Q: What is the target, and what is the starting design?

A: The target is a four helix bundle protein: MYNKNNNFTALIVWQKAHNFVLGVYKITSKFPKEEIYILTSQFRKAAISIPANIAEGYKKSGKKDKIQFYDIAQGSLEECRYYIILSNDLEYGKFEELYQKLEEVSKLLSKYSSTIKNSEF

The binder is an antibody Fv: VH: EVQLVESGGGLVQPGGSLRLSCAASGFTSDFYSMHWVRQAPGKGLEWVASIITIKGKTYYADSVKGRFTISADTSKNTAYLQMNSLRAEDTAVYYCARGGDDSSKLLFMAYWGQGTLVTVSS VL: DIQMTQSPSSLSASVGDRVTITCRASQSIYSVVAWYQQKPGKAPKLLIYSARKLNSGVPSRFSGSRSGTDFTLTISSLQPEDFATYYCQQRPSPEKILLTFGQGTKVEIK

Numbering runs sequentially along each chain, and binder residues are marked heavy or light. All structures and binding effects here come from computation, not measurement.

Q: How does the antibody sit?

A: Heavy CDR-H3 lies against target Y82, I85 and L86, with CDR-H2 beside target D89, L90 and E91. The light chain reaches target Y99 and forms salt bridges with target E78, E79 and D89.

Q: The first round is light S93F, in CDR-L3, where the serine only grazes target I85. Is the variant predicted to bind more strongly or more weakly than the start?

A: More strongly, so it becomes the current lead. The phenylalanine rests against target I84, I85, N88 and Y99. Although light P94 loses a backbone hydrogen bond to target N88, the ring probably repays that by covering greasy surface the serine cannot reach.

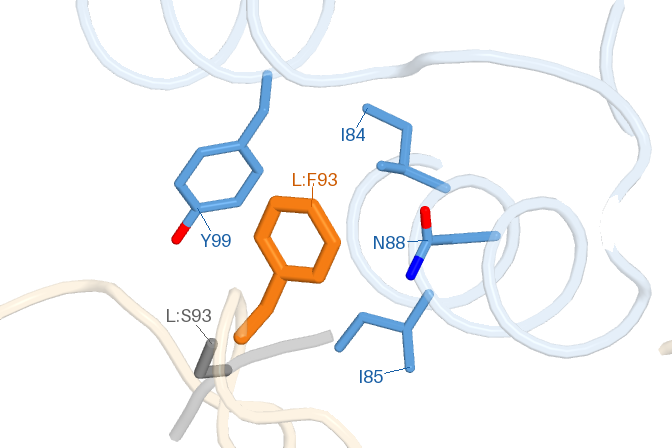
Light S93F beside target I84, I85, N88 and Y99, with the old side chain gray, the new one orange and target residues blue. In every panel, a dashed line is a polar contact in that particular model; only those that persist from model to model count as bonds in the text.

Q: Assume heavy S104Y/L106D is introduced in CDR-H3. The serine brushes target Q42, Y82 and Y83; the leucine leans on target L86, its backbone hydrogen-bonded to Y82. Is binding predicted to drop?

A: Yes, steeply, and the pair is discarded. The variant has no reliable pose, so its contacts cannot be read. Crowding by tyrosine or a charge against hydrophobic surface could each be responsible.

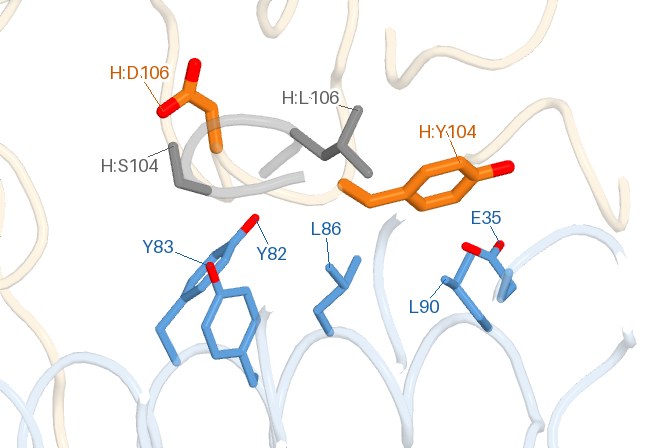
Heavy S104Y/L106D laid onto the earlier design's pose, near target Y82, Y83 and L86.

Q: Next is heavy S103Y/S104A with light A51T. Heavy S103 hydrogen-bonds to target Q42 and, through its backbone, Y82. Heavy S104 brushes the same pair and Y83, while light A51 meets target E78. How would you classify the predicted effect on binding?

A: Increased, and all three swaps are kept. Heavy Y103 retains the backbone bond, hydrogen-bonds to target E35 and lies against I38, L39 and L86. The other two new residues make only faint contact. The ring's reach into a hydrophobic patch is a plausible cause, though it is not tested alone.

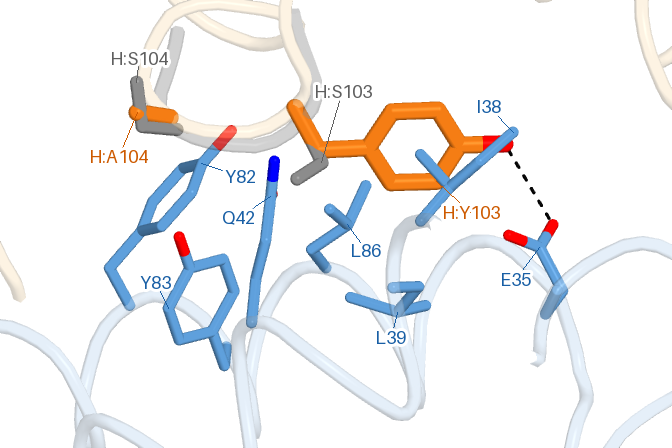
Heavy S103Y/S104A with target E35, I38, L39, Q42, Y82 and L86.

Q: Heavy K105, also in CDR-H3, just skims target Y82. Should I expect K105A to boost binding?

A: No, expect a decline, so the lysine stays. Alanine skims the same residue, and the contacts do not explain the loss.

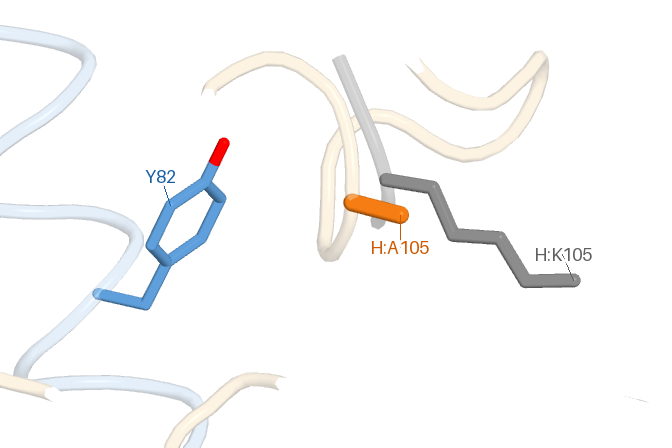
Heavy K105A beside target Y82.

Q: In light I29N/I97R, the first isoleucine, in CDR-L1, now only grazes target R81, Y99 and E103. The second, in CDR-L3, touches target D89 and bonds to it through the backbone. Stronger or weaker than the current lead?

A: Stronger in the prediction, and both carry forward. Light N29 grazes the same residues, while light R97 finds no consistent partner here. Positive charge may suit this acidic area, but the contacts offer no clear explanation.

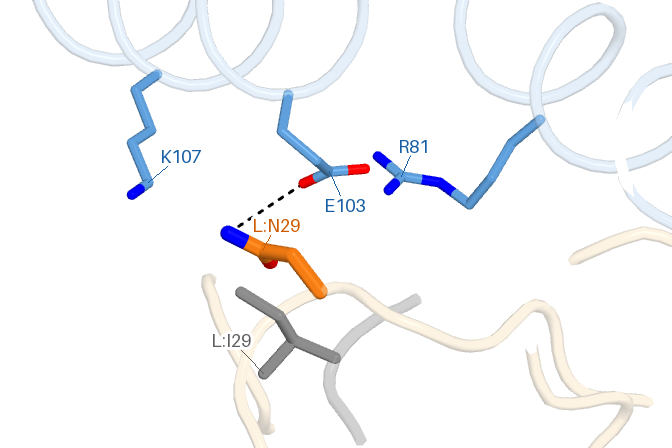
Light I29N near target R81, E103 and K107.

Q: Suppose heavy Y103F removes the hydroxyl from the ring that hydrogen-bonds to target E35 and covers I38, L39 and L86. Does predicted binding fall?

A: No, it stays about level, and tyrosine is retained. Phenylalanine loses the E35 bond but keeps the hydrophobic contacts and the backbone bond to target Y82, adding target I36. That suggests the ring matters more than its hydroxyl.

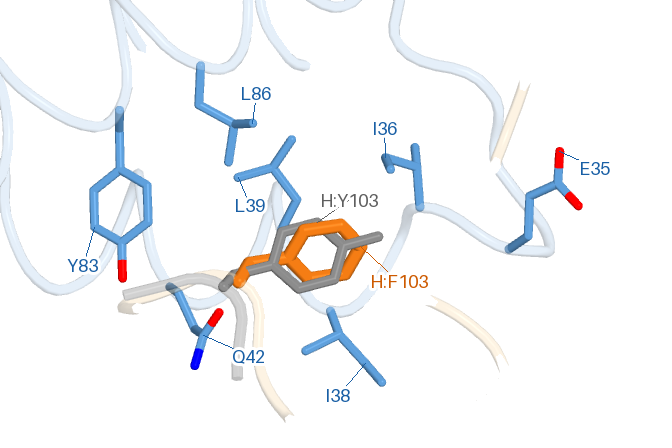
Heavy Y103F among target E35, I36, I38, L39 and L86.

Q: Take light N29L/K96T. The asparagine is in faint contact with target R81, Y99 and E103. The CDR-L3 lysine lies along target N88 and D89 and forms a salt bridge with E91. Is predicted binding increased, decreased or unchanged?

A: Greatly decreased, so neither is kept. No trustworthy pose emerges. Threonine cannot make that salt bridge, which may matter, but the leucine could share the blame.

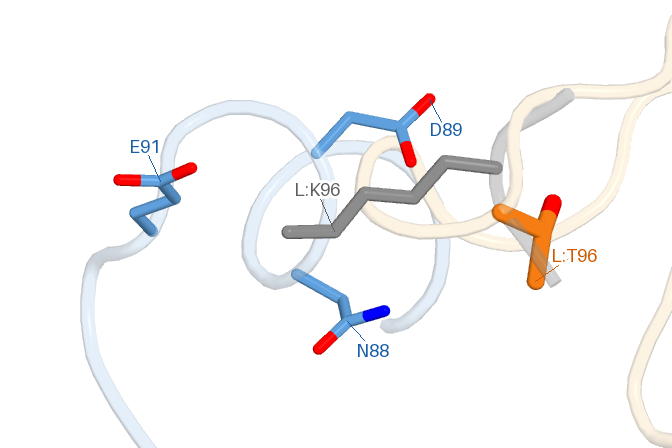
Light K96T laid onto the earlier design's pose, near target N88, D89 and E91.

Q: Heavy K105 skims target Y82, and light Y30 in CDR-L1 rests on target Y99. Is a boost likely from heavy K105Y with light Y30F?

A: No, expect little change; the current lead stands. Heavy Y105 still only skims Y82. Light F30 spreads across target R81, I84, I85, Y99, L102 and E103, but light V32 loses target I85 and other contacts shift. Gains and losses may cancel.

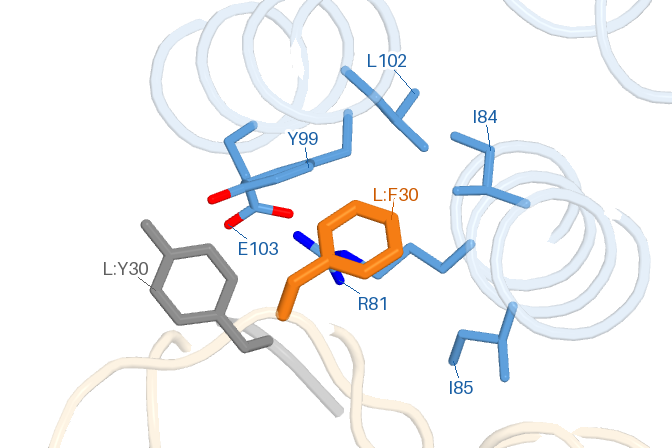
Light Y30F with target R81, I84, I85, Y99, L102 and E103.

Q: Now heavy L106H with light Y30E. The leucine's backbone bonds to target Y82, and the tyrosine sits against target Y99. Does the variant come out stronger or weaker?

A: It is predicted to be weaker and is set aside. Heavy H106 keeps the backbone bond, but light E30 hardly reaches Y99, and heavy Y59 loses a hydrogen bond to target D89. Trading a ring for an acid near an acidic surface could be costly, although the histidine may contribute.

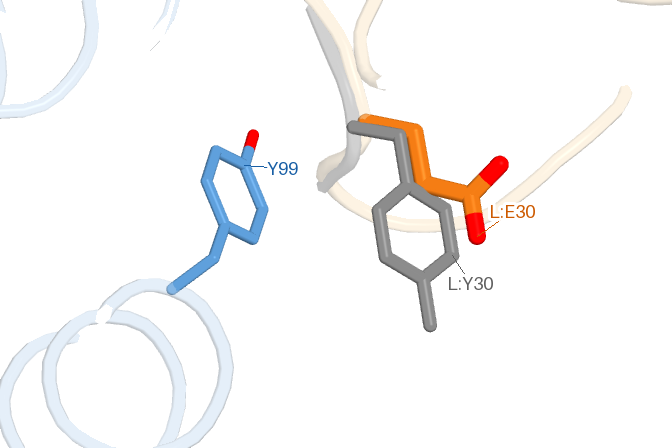
Light Y30E beside target Y99.

Q: Assume light R52L/P92V. The CDR-L2 arginine makes a salt bridge and a hydrogen bond with target D71 and touches G75; the CDR-L3 proline brushes target I85. Is a drop predicted?

A: No, binding is predicted to hold level, and the pair is not adopted. Light L52 settles against target E78, while light V92 brushes I85 as before. The D71 bridge seems dispensable, perhaps because water competes for exposed charges.

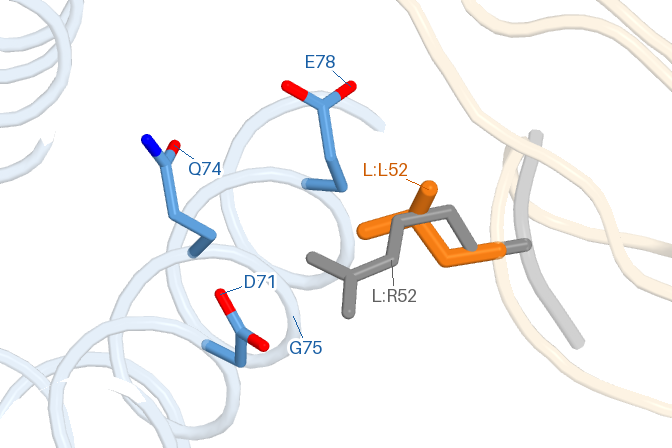
Light R52L with target D71, Q74, G75 and E78.

Q: With light S31Q/R91I, the CDR-L1 serine grazes target R81 and Y99, and the CDR-L3 arginine forms a salt bridge with target D89. How is the effect classified?

A: As a predicted increase, making this the current lead. Light Q31 makes slight contact with target E78 and R81, and light I91 with target I85. The bridge is gone, but heavy Y59 now hydrogen-bonds to the side chain of D89 instead of its backbone, and light T51 bonds to E78. The benefit may come indirectly through these neighbours.

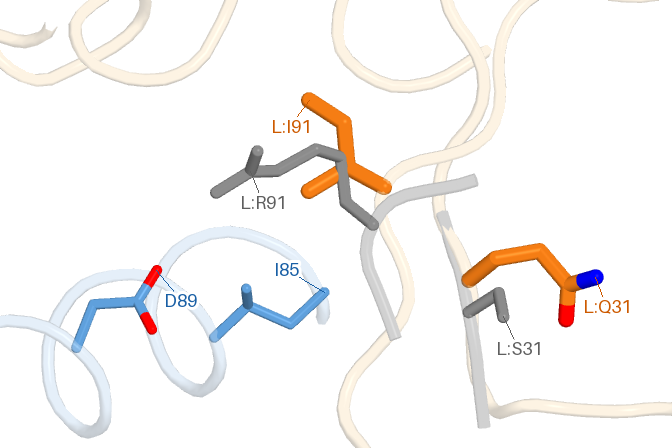
Light S31Q/R91I with target I85 and D89.

Q: Heavy K55 in CDR-H2 only just reaches target L90 and E91. Should I expect a gain from K55R?

A: No, expect about the same binding, so lysine remains. Arginine lies against E91 and forms a salt bridge, but pairing the charges may merely repay the cost of shedding their water.

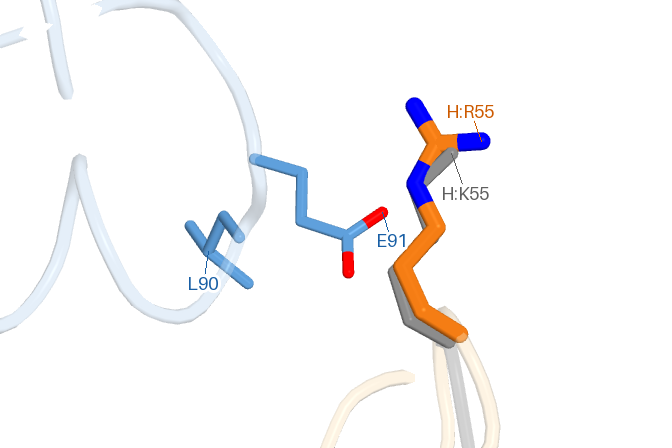
Heavy K55R beside target L90 and E91.

Q: Consider heavy F31I with light K53R. The CDR-H1 phenylalanine has no lasting target contact; the CDR-L2 lysine lies against target E79 in a salt bridge. Stronger or weaker?

A: Predicted stronger, and both swaps stay. Heavy I31 grazes target L90, light R53 keeps the bridge, and light F93 gains contact with target F95. Arginine's broad charged group may suit the glutamate, but these small changes do not single out a cause.

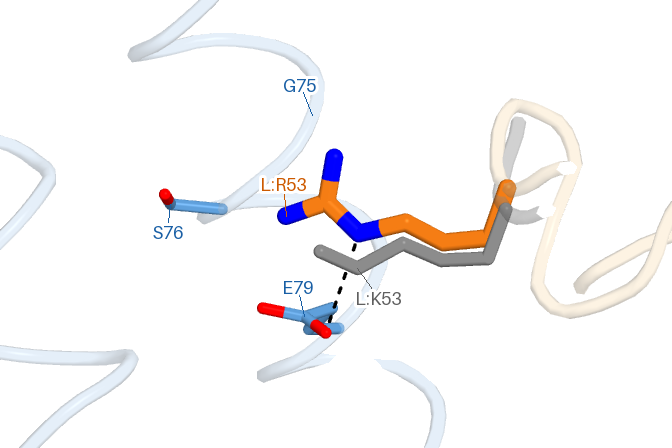
Light K53R near target G75, S76 and E79.

Q: Suppose heavy K55Y/Y103D goes in. The lysine brushes target L90 and E91, while the tyrosine bonds to target E35 and covers I38, L39 and L86. Does predicted binding suffer?

A: Yes, heavily, and the variant is dropped. Heavy Y55 rests on L90 and E91. Heavy D103 keeps its backbone bond to target Y82 but loses I38 and brings negative charge close to E35. Repulsion and the missing ring are the likelier causes, though the swaps are not separated.

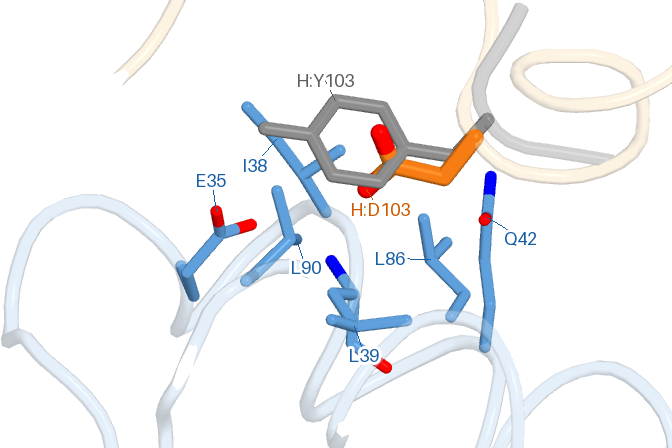
Heavy Y103D among target E35, I38, L39 and L86.

Q: Light S50 in CDR-L2 faintly touches target E78 and Y82. How would you class S50G?

A: Predicted binding is essentially unchanged, and serine stays. Glycine still grazes E78 and nearby contacts shuffle, suggesting this side chain contributes little.

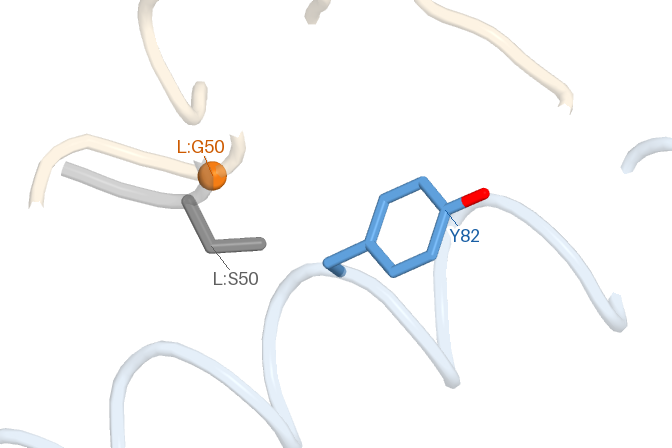
Light S50G beside target Y82.

Q: What about heavy K57Y/L106I with light R53L? The CDR-H2 lysine touches target D89, the leucine meets target L86 and bonds to Y82 by its backbone, and the arginine pairs with target E79. Should I expect a boost?

A: No, expect a sharp decline, so none is kept. Heavy Y57 hydrogen-bonds to target E91, and heavy I106 preserves the leucine's contacts. Light L53 touches target G75 and E79 without a salt bridge, while heavy I52 and Y59 lose hold of D89. Removing two positive charges from an acidic face is a plausible cause.

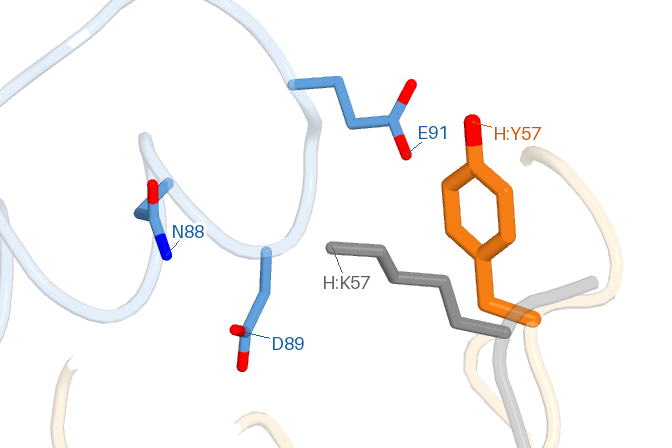
Heavy K57Y near target N88, D89 and E91.

Q: Which design is best overall?

A: The one carrying heavy F31I/S103Y/S104A and light I29N/S31Q/A51T/K53R/R91I/S93F/I97R. It has a confidently modelled interface and is predicted to bind far better than the start: VH: EVQLVESGGGLVQPGGSLRLSCAASGFTSDIYSMHWVRQAPGKGLEWVASIITIKGKTYYADSVKGRFTISADTSKNTAYLQMNSLRAEDTAVYYCARGGDDYAKLLFMAYWGQGTLVTVSS VL: DIQMTQSPSSLSASVGDRVTITCRASQSNYQVVAWYQQKPGKAPKLLIYSTRRLNSGVPSRFSGSRSGTDFTLTISSLQPEDFATYYCQQIPFPEKRLLTFGQGTKVEIK

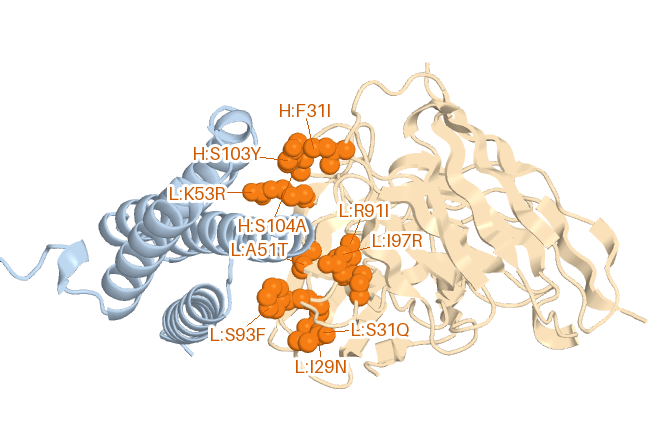
The whole final complex, with the target pale blue, the binder pale orange and side chains that differ from the start as orange spheres.

Q: What does this target want from a binder?

A: The predictions favor aromatic rings on its hydrophobic patches: light F93 over target I84, I85 and Y99, and tyrosine or phenylalanine at heavy 103 over target I38, L39 and L86. Heavy L106, L107 and F108 hold the centre around target Y82, and a ring at light 30 suits target Y99.

On the acidic rim, they favor basic or hydrogen-bonding partners: light R53 for target E79, light T51 and R66 for target E78, and heavy K57, heavy Y59 and light R97 around target D89. Individual salt bridges do not always pay, as heavy 55 and light 52 and 91 suggest.

They weigh against alanine at heavy 105. More tentatively, since these swaps come with others, they disfavor acids at heavy 103, heavy 106 or light 30, replacing heavy L106 at all, and removing the positive charge at heavy 57, light 53 or light 96.